Client: My target is a KilA-N domain-containing protein from Alteromonadales: MTKEITLKINGTEKTFQSTKDGYFCLDEIWEDFDLKASQHPTEWLAETGNRPVESGDVFDLSEFDCGIWATKKLALMYAGWVDVEFFMTVIDAFEALAHGDTEKASQLAVNHT

The starting design is a 66-residue minibinder: QESLRSLILRYTLALLAEDPEELKRIARAIEEMAERGEDEEVSPKVLKKLAKKVQRLAEKIERAQQ

The two are predicted to dock like this:
């Protein structure tokens, strides 16, 4: 079943759809928000030392010209790295998950404008 | 001095590692940033709120590991 995220970056709100397996294309996010080259998902991965790929939360398919794909959690983390105001929303979502409040976490991740 | 952007990156890594002590260090660094007024894009009030949220998350993860 596909999932949805709503991101607010630079004051603009956009919604993205996942694959059936729940992966979001970070290149699509980067392109749709017309973000800077320094904000490209490859730059983010490089700064993490590629650890999200090692953990299995991100699939780097850029070698095959297929983009970089992430779970909802890591797509939110990427967007929060791009926009600090959105990062505030991401923290609230993860705090809710730590409480076991999955309904609140899902709503916070989706509804933050 | 460490930027807020660098601290956000550290947060991502600390969360993936489930490392509450690193999260606590991040929270302290953000609070110190707020006290010094080092980030002109984000007000000290917002930074202090952010630090409290990170600290709370760290404490919850720590309790879950006990």
């Amino acid at each position: 079943m596909t999932k949805e995220i709503t991101l607010k970056i630079n004051g603009t709100e956009k919604t993205f759809q996942s694959t059936k397996d729940g992966y979001f294309c970070l290149d699509e996010i980067w392109e749709d928000f017309d973000l800077k080259a320094s904000q490209h998902p490859t730059e983010w991965l490089a700064e993490t030392g590629n650890r999200p790929v090692e953990s299995g939360d991100v699939f780097d398919l850029s070698e095959f010209d297929c983009g970089i794909w992430a779970t909802k959690k890591l797509a939110l983390m990427y967007a929060g790295w791009v926009d600090v105001e959105f990062f505030m929303t991401v923290i609230d979502a993860f705090e809710a998950l730590a409480h076991g409040d999955t309904e609140k976490a899902s709503q916070l991740a989706v509804n933050h404008t | 001095q460490e930027s807020l952007r660098s601290l956000i990156l550290r947060y991502t890594l600390a969360l993936l590692a489930e490392d509450p002590e690193e999260l606590k260090r991040i929270a302290r660094a953000i609070e110190e940033m707020a006290e010094r007024g080092e980030d002109e894009e984000v007000s000290p009030k917002v930074l202090k709120k952010l630090a409290k949220k990170v600290q709370r998350l760290a404490e919850k993860i720590e309790r879950a590991q006990q």

Where do they meet?

Consultant: On a mostly helical surface. Binder helix 1 lies against target residues including E47, T48, M77, W81 and F87, while helix 3 covers M88, I91 and F94 and forms salt bridges with D92 and E95. All structures and binding effects here are computed, with no experimental measurements behind them.

Client: K60E: keep or toss, binding-wise?

Consultant: Either; predicted binding is about the same. In helix 3, glutamate gives up lysine's salt bridge to target E95 but still hydrogen-bonds to H99, suggesting the bridge is dispensable. The starting design remains the current lead.

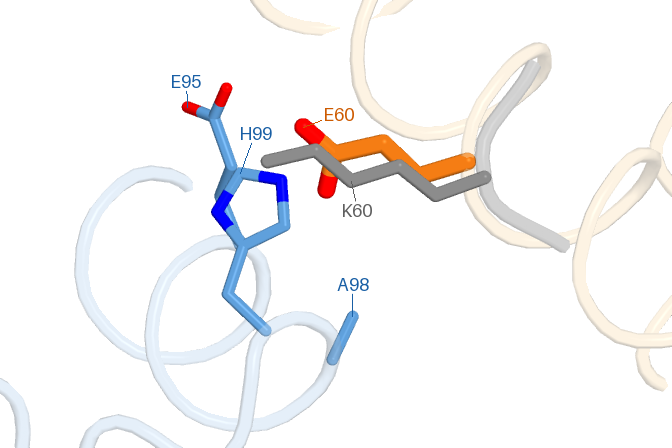
K60E beside target E95, A98 and H99, with the old side chain gray, the new one orange and target residues blue. The close-ups each come from a single predicted structure, whose polar contacts are dashed; the text counts only contacts that most of the models share.

Client: Any binding benefit from Q1S?

Consultant: No predicted benefit, no harm. Neither residue makes steady contact with the target from this terminal loop.

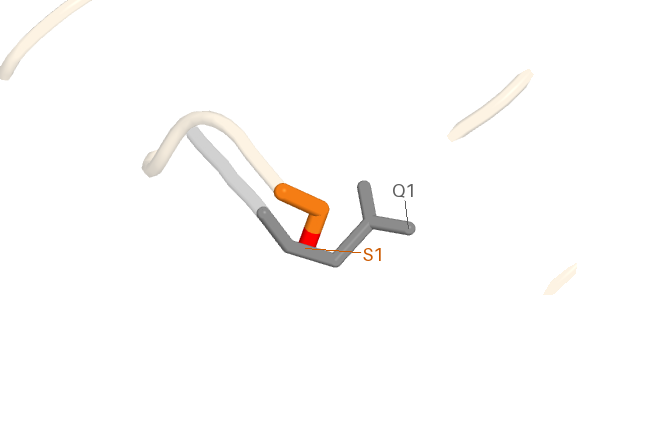
Q1S, with no target residue near enough to draw.

Client: How would binding shift if the binder took on L16F?

Consultant: It would likely weaken. This helix 1 leucine rests against target P52 and L74. The phenylalanine variant cannot be placed reliably, so crowding by the ring is only a possible explanation.

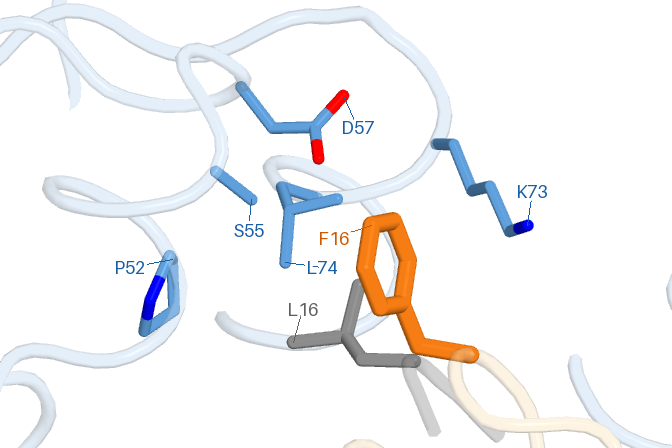
L16F near target P52, K73 and L74.

Client: Sort L9I into one of three bins: stronger binder, weaker binder, or no change.

Consultant: Stronger binder, by a large predicted margin. Leucine in helix 1 touches target E47, whereas isoleucine also reaches T48 and W81. Branching closer to the backbone seems to suit this spot. Although binder K60 loses its hydrogen bond to target H99, this variant becomes the current lead.

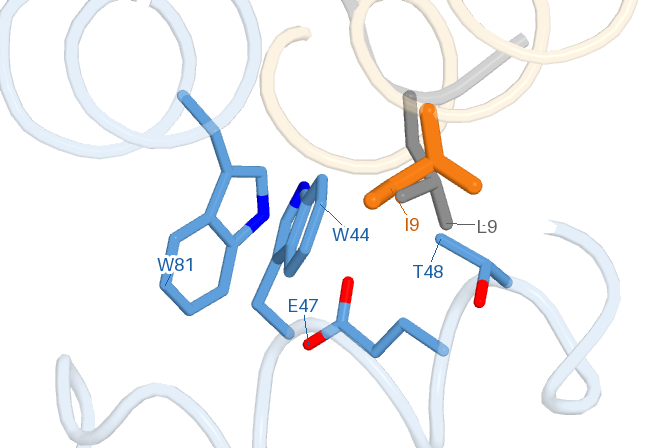
L9I among target W44, E47, T48 and W81.

Client: I'm deciding whether to order the K53L variant. Does it bind better or worse than the current lead?

Consultant: Worse; predicted binding drops. The helix 3 lysine lies along target M88 and I91 and forms a salt bridge with D92. Leucine retains only I91, so both reach and charge may matter.

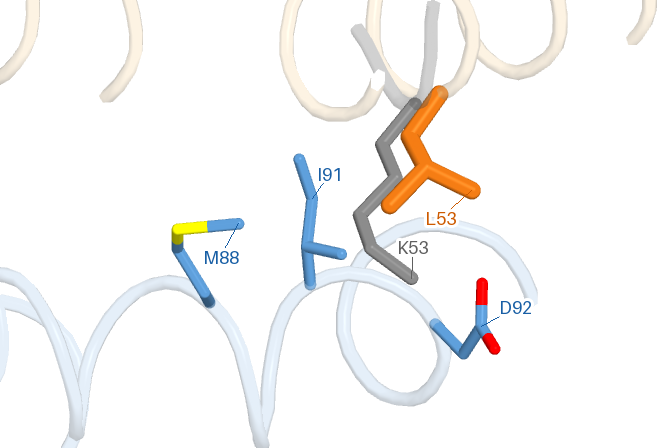
K53L beside target M88, I91 and D92.

Client: Does S6A lose or gain affinity?

Consultant: Neither is predicted. This helix 1 position has no lasting target contact with either residue. Binder K60 regains its hydrogen bond to target H99, to no evident advantage.

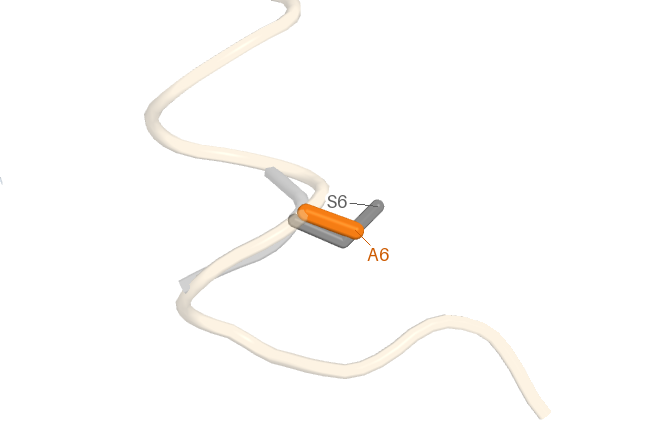
S6A, with no target residue within drawing range.

Client: I9F: keep or toss?

Consultant: Toss; predicted binding worsens greatly. Isoleucine fits against target E47, T48 and W81. A ring may be too bulky there, but the variant has no trustworthy modelled arrangement to confirm that.

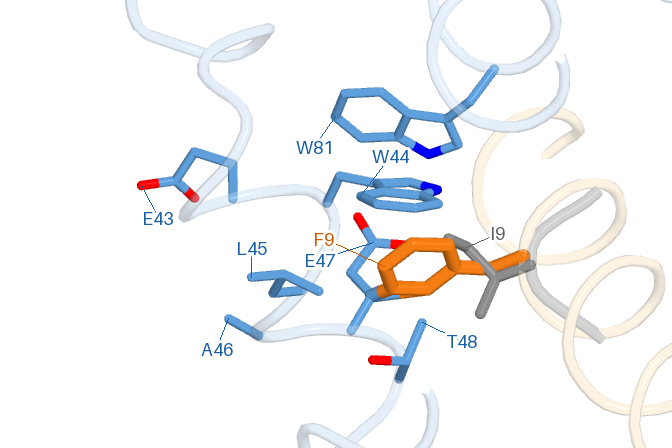
I9F near target W44, E47, T48 and W81.

Client: Any benefit from I9V?

Consultant: No benefit or harm is expected. Valine keeps target E47 and T48 but loses W81, while binder K60 recovers its hydrogen bond. Valine shares isoleucine's beta branching, suggesting that shape matters more than reaching W81. The current lead keeps I9.

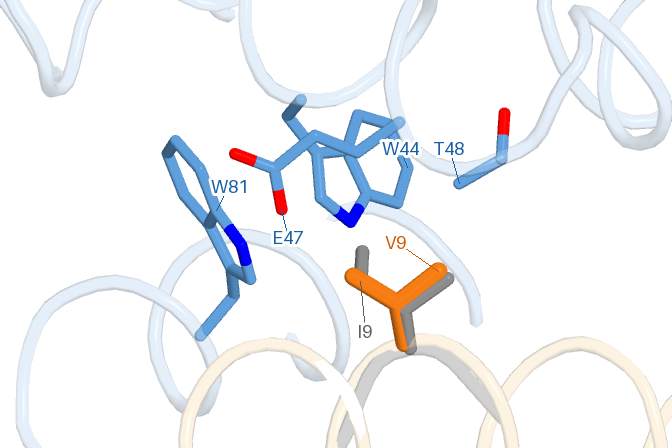
I9V among target W44, E47, T48 and W81.

Client: How would binding shift with L50F?

Consultant: It is predicted to weaken. This helix 3 side chain trades target F87 for M88, and binder R56 and L57 lose their packing against target E95. The larger ring may nudge the helix out of position.

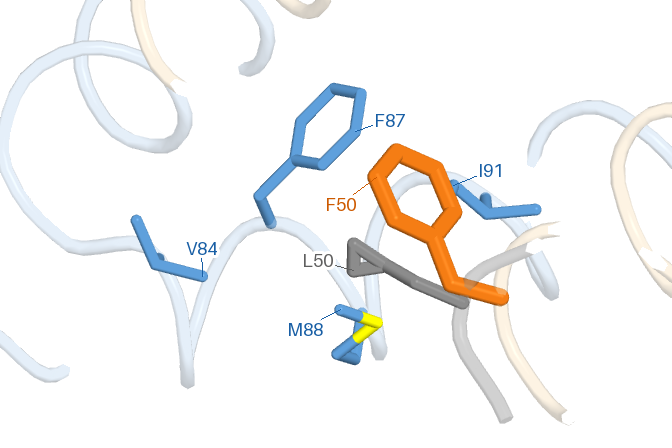
L50F beside target V84, F87, M88 and I91.

Client: Which bin for I9P: stronger, weaker or no change?

Consultant: Weaker, as modelled. Proline retains target W81 but loses E47 and T48, and contacts rearrange elsewhere, with binder L50 leaving target F87. Lacking a backbone amide hydrogen, proline may also distort helix 1.

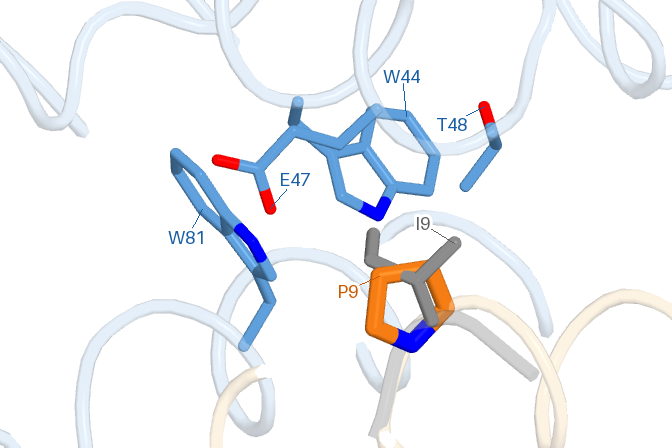
I9P among target W44, E47, T48 and W81.

Client: If I order Y11T, should I expect better or worse binding?

Consultant: Far better, by prediction. The helix 1 tyrosine touches target M77, F87 and I91; threonine touches only F87. Elsewhere, binder L16 gains packing against target P52, while binder V42 and R56 lose some. The contacts alone don't explain the gain, though tyrosine may have crowded the interface. Y11T joins L9I in the current lead.

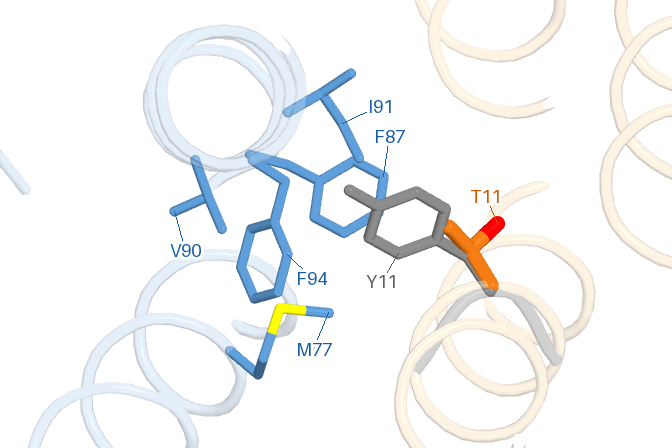
Y11T near target M77, F87, I91 and F94.

Client: Does L15I lose or gain affinity against that lead?

Consultant: It gains predicted affinity. Both side chains meet target M77 and F94 from helix 1, so isoleucine may simply fit that hydrophobic patch better. Binder V42 and R56 recover their packing against target V84 and E95, while binder L16 leaves target P52. L15I is carried forward too.

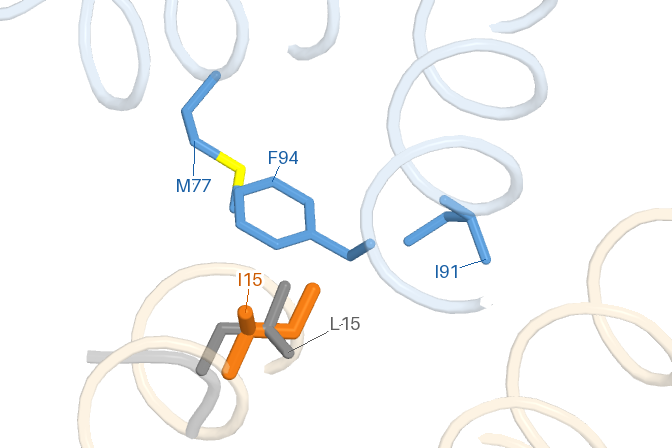
L15I beside target M77, I91 and F94.

Client: R56K: keep or toss?

Consultant: Either; computed binding is essentially unaffected. Lysine still leans on target E95 from helix 3, without arginine's salt bridge, so that pairing appears to add little. The current lead keeps R56.

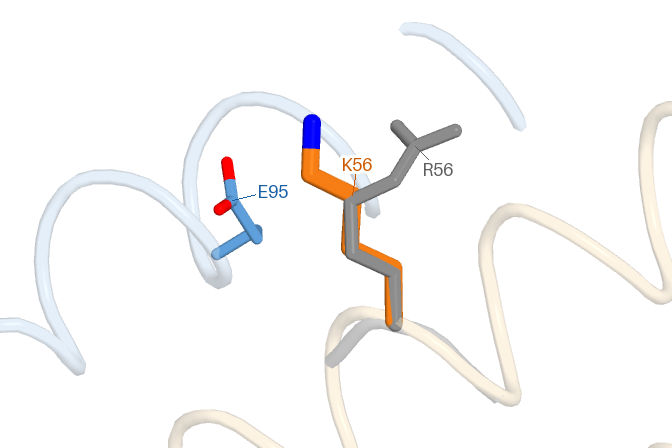
R56K beside target E95.

Client: Any binding benefit from L57K?

Consultant: None. It's a large predicted liability. The helix 3 leucine sits against target I91, F94 and E95, and lysine holds only I91. Binder R56 also loses target E95, and binder K60 its packing on target H99. A charge probably suits this largely hydrophobic spot poorly, despite the acid nearby.

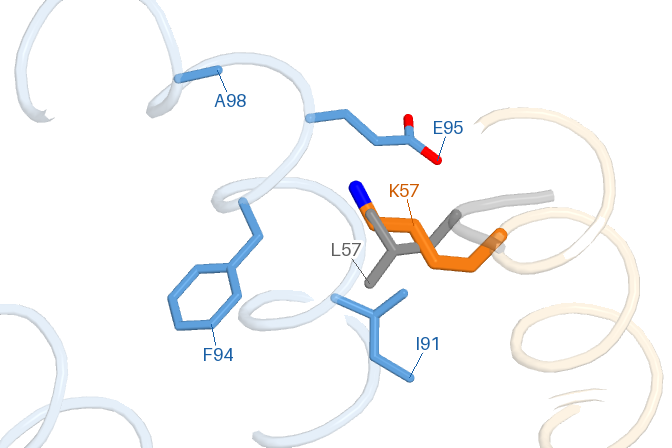
L57K among target I91, F94, E95 and A98.

Client: How would binding shift with V46T?

Consultant: It would probably not shift. Both side chains only graze target E85 and M88 from helix 3, which may be why a hydroxyl is tolerated.

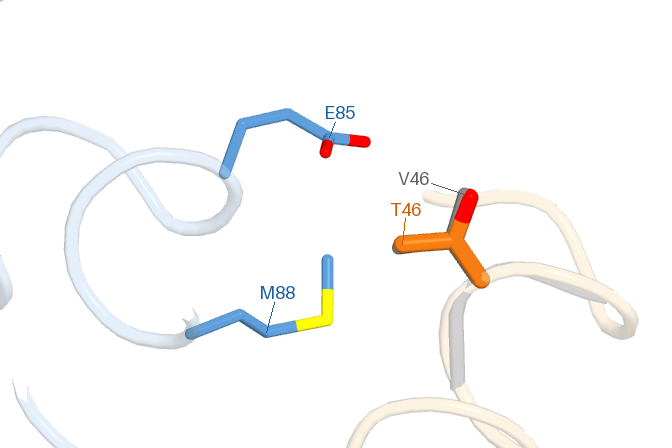
V46T near target E85 and M88.

Client: Sort V46R: stronger, weaker or no change?

Consultant: No predicted change. Arginine turns valine's glancing contacts into a salt bridge with target E85 and packing against M88. However, binder K49 loses target M88, and binder I8 replaces V42 against target V84. The gains and losses may cancel.

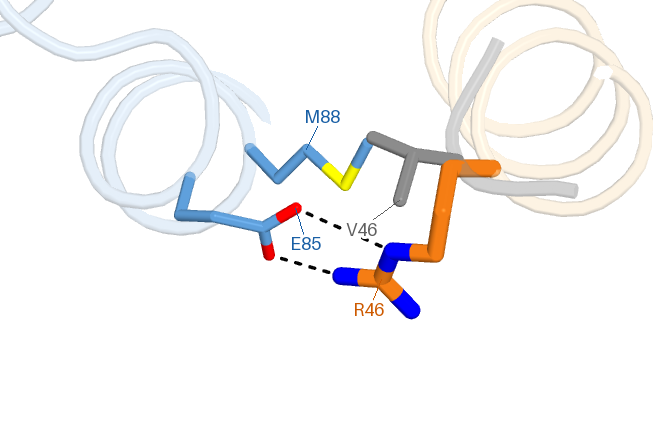
V46R near target E85 and M88.

Client: I'm considering ordering L50I. Better or worse than the current lead?

Consultant: Neither; it's predicted to be about the same. Isoleucine preserves leucine's contacts with target F87 and M88, so either aliphatic shape seems adequate. L50 stays.

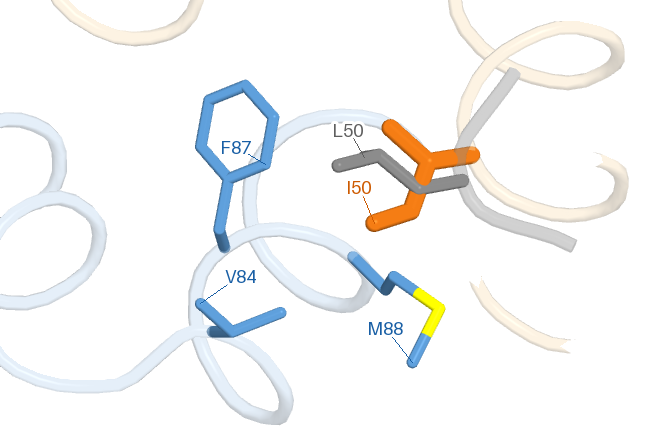
L50I beside target V84, F87 and M88.

Client: Which design ranks best overall?

Consultant: L9I+Y11T+L15I, which has a confidently modelled interface and is predicted to bind far better than the start: QESLRSLIIRTTLAILAEDPEELKRIARAIEEMAERGEDEEVSPKVLKKLAKKVQRLAEKIERAQQ

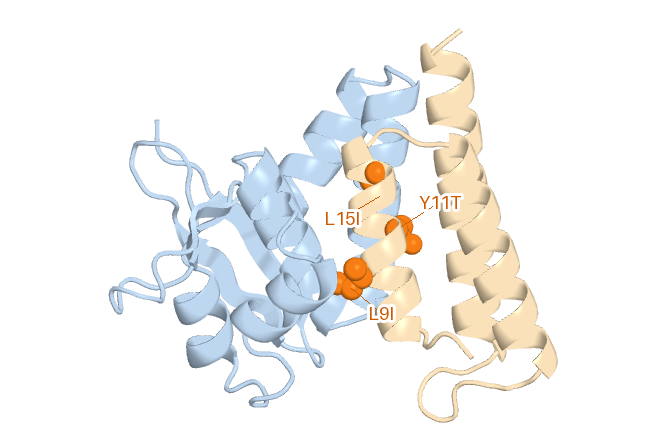
The final complex, with the target pale blue, the binder pale orange and the L9I+Y11T+L15I side chains as orange spheres.

Client: What does this target want from a binder?

Consultant: The predictions favor compact, beta-branched side chains at three helix 1 positions: isoleucine or valine at 9 against target E47 and T48, threonine at 11 against F87, and isoleucine at 15 against M77 and F94. Binder R5, I8, T12 and L13 also line the interface, though no substitution probes them.

On helix 3, they favor leucine or isoleucine at 50 against target F87 and M88, leucine at 57 against I91 and F94, and lysine at 53 paired with target D92. Binder positions 46, 56 and 60 look more forgiving, since adding or removing a salt bridge there changes little.

They disfavor phenylalanine at binder positions 9, 16 and 50, tyrosine at 11, leucine or proline at 9, leucine at 53 and lysine at 57. Side-chain fit appears to matter more than size or the number of target residues touched.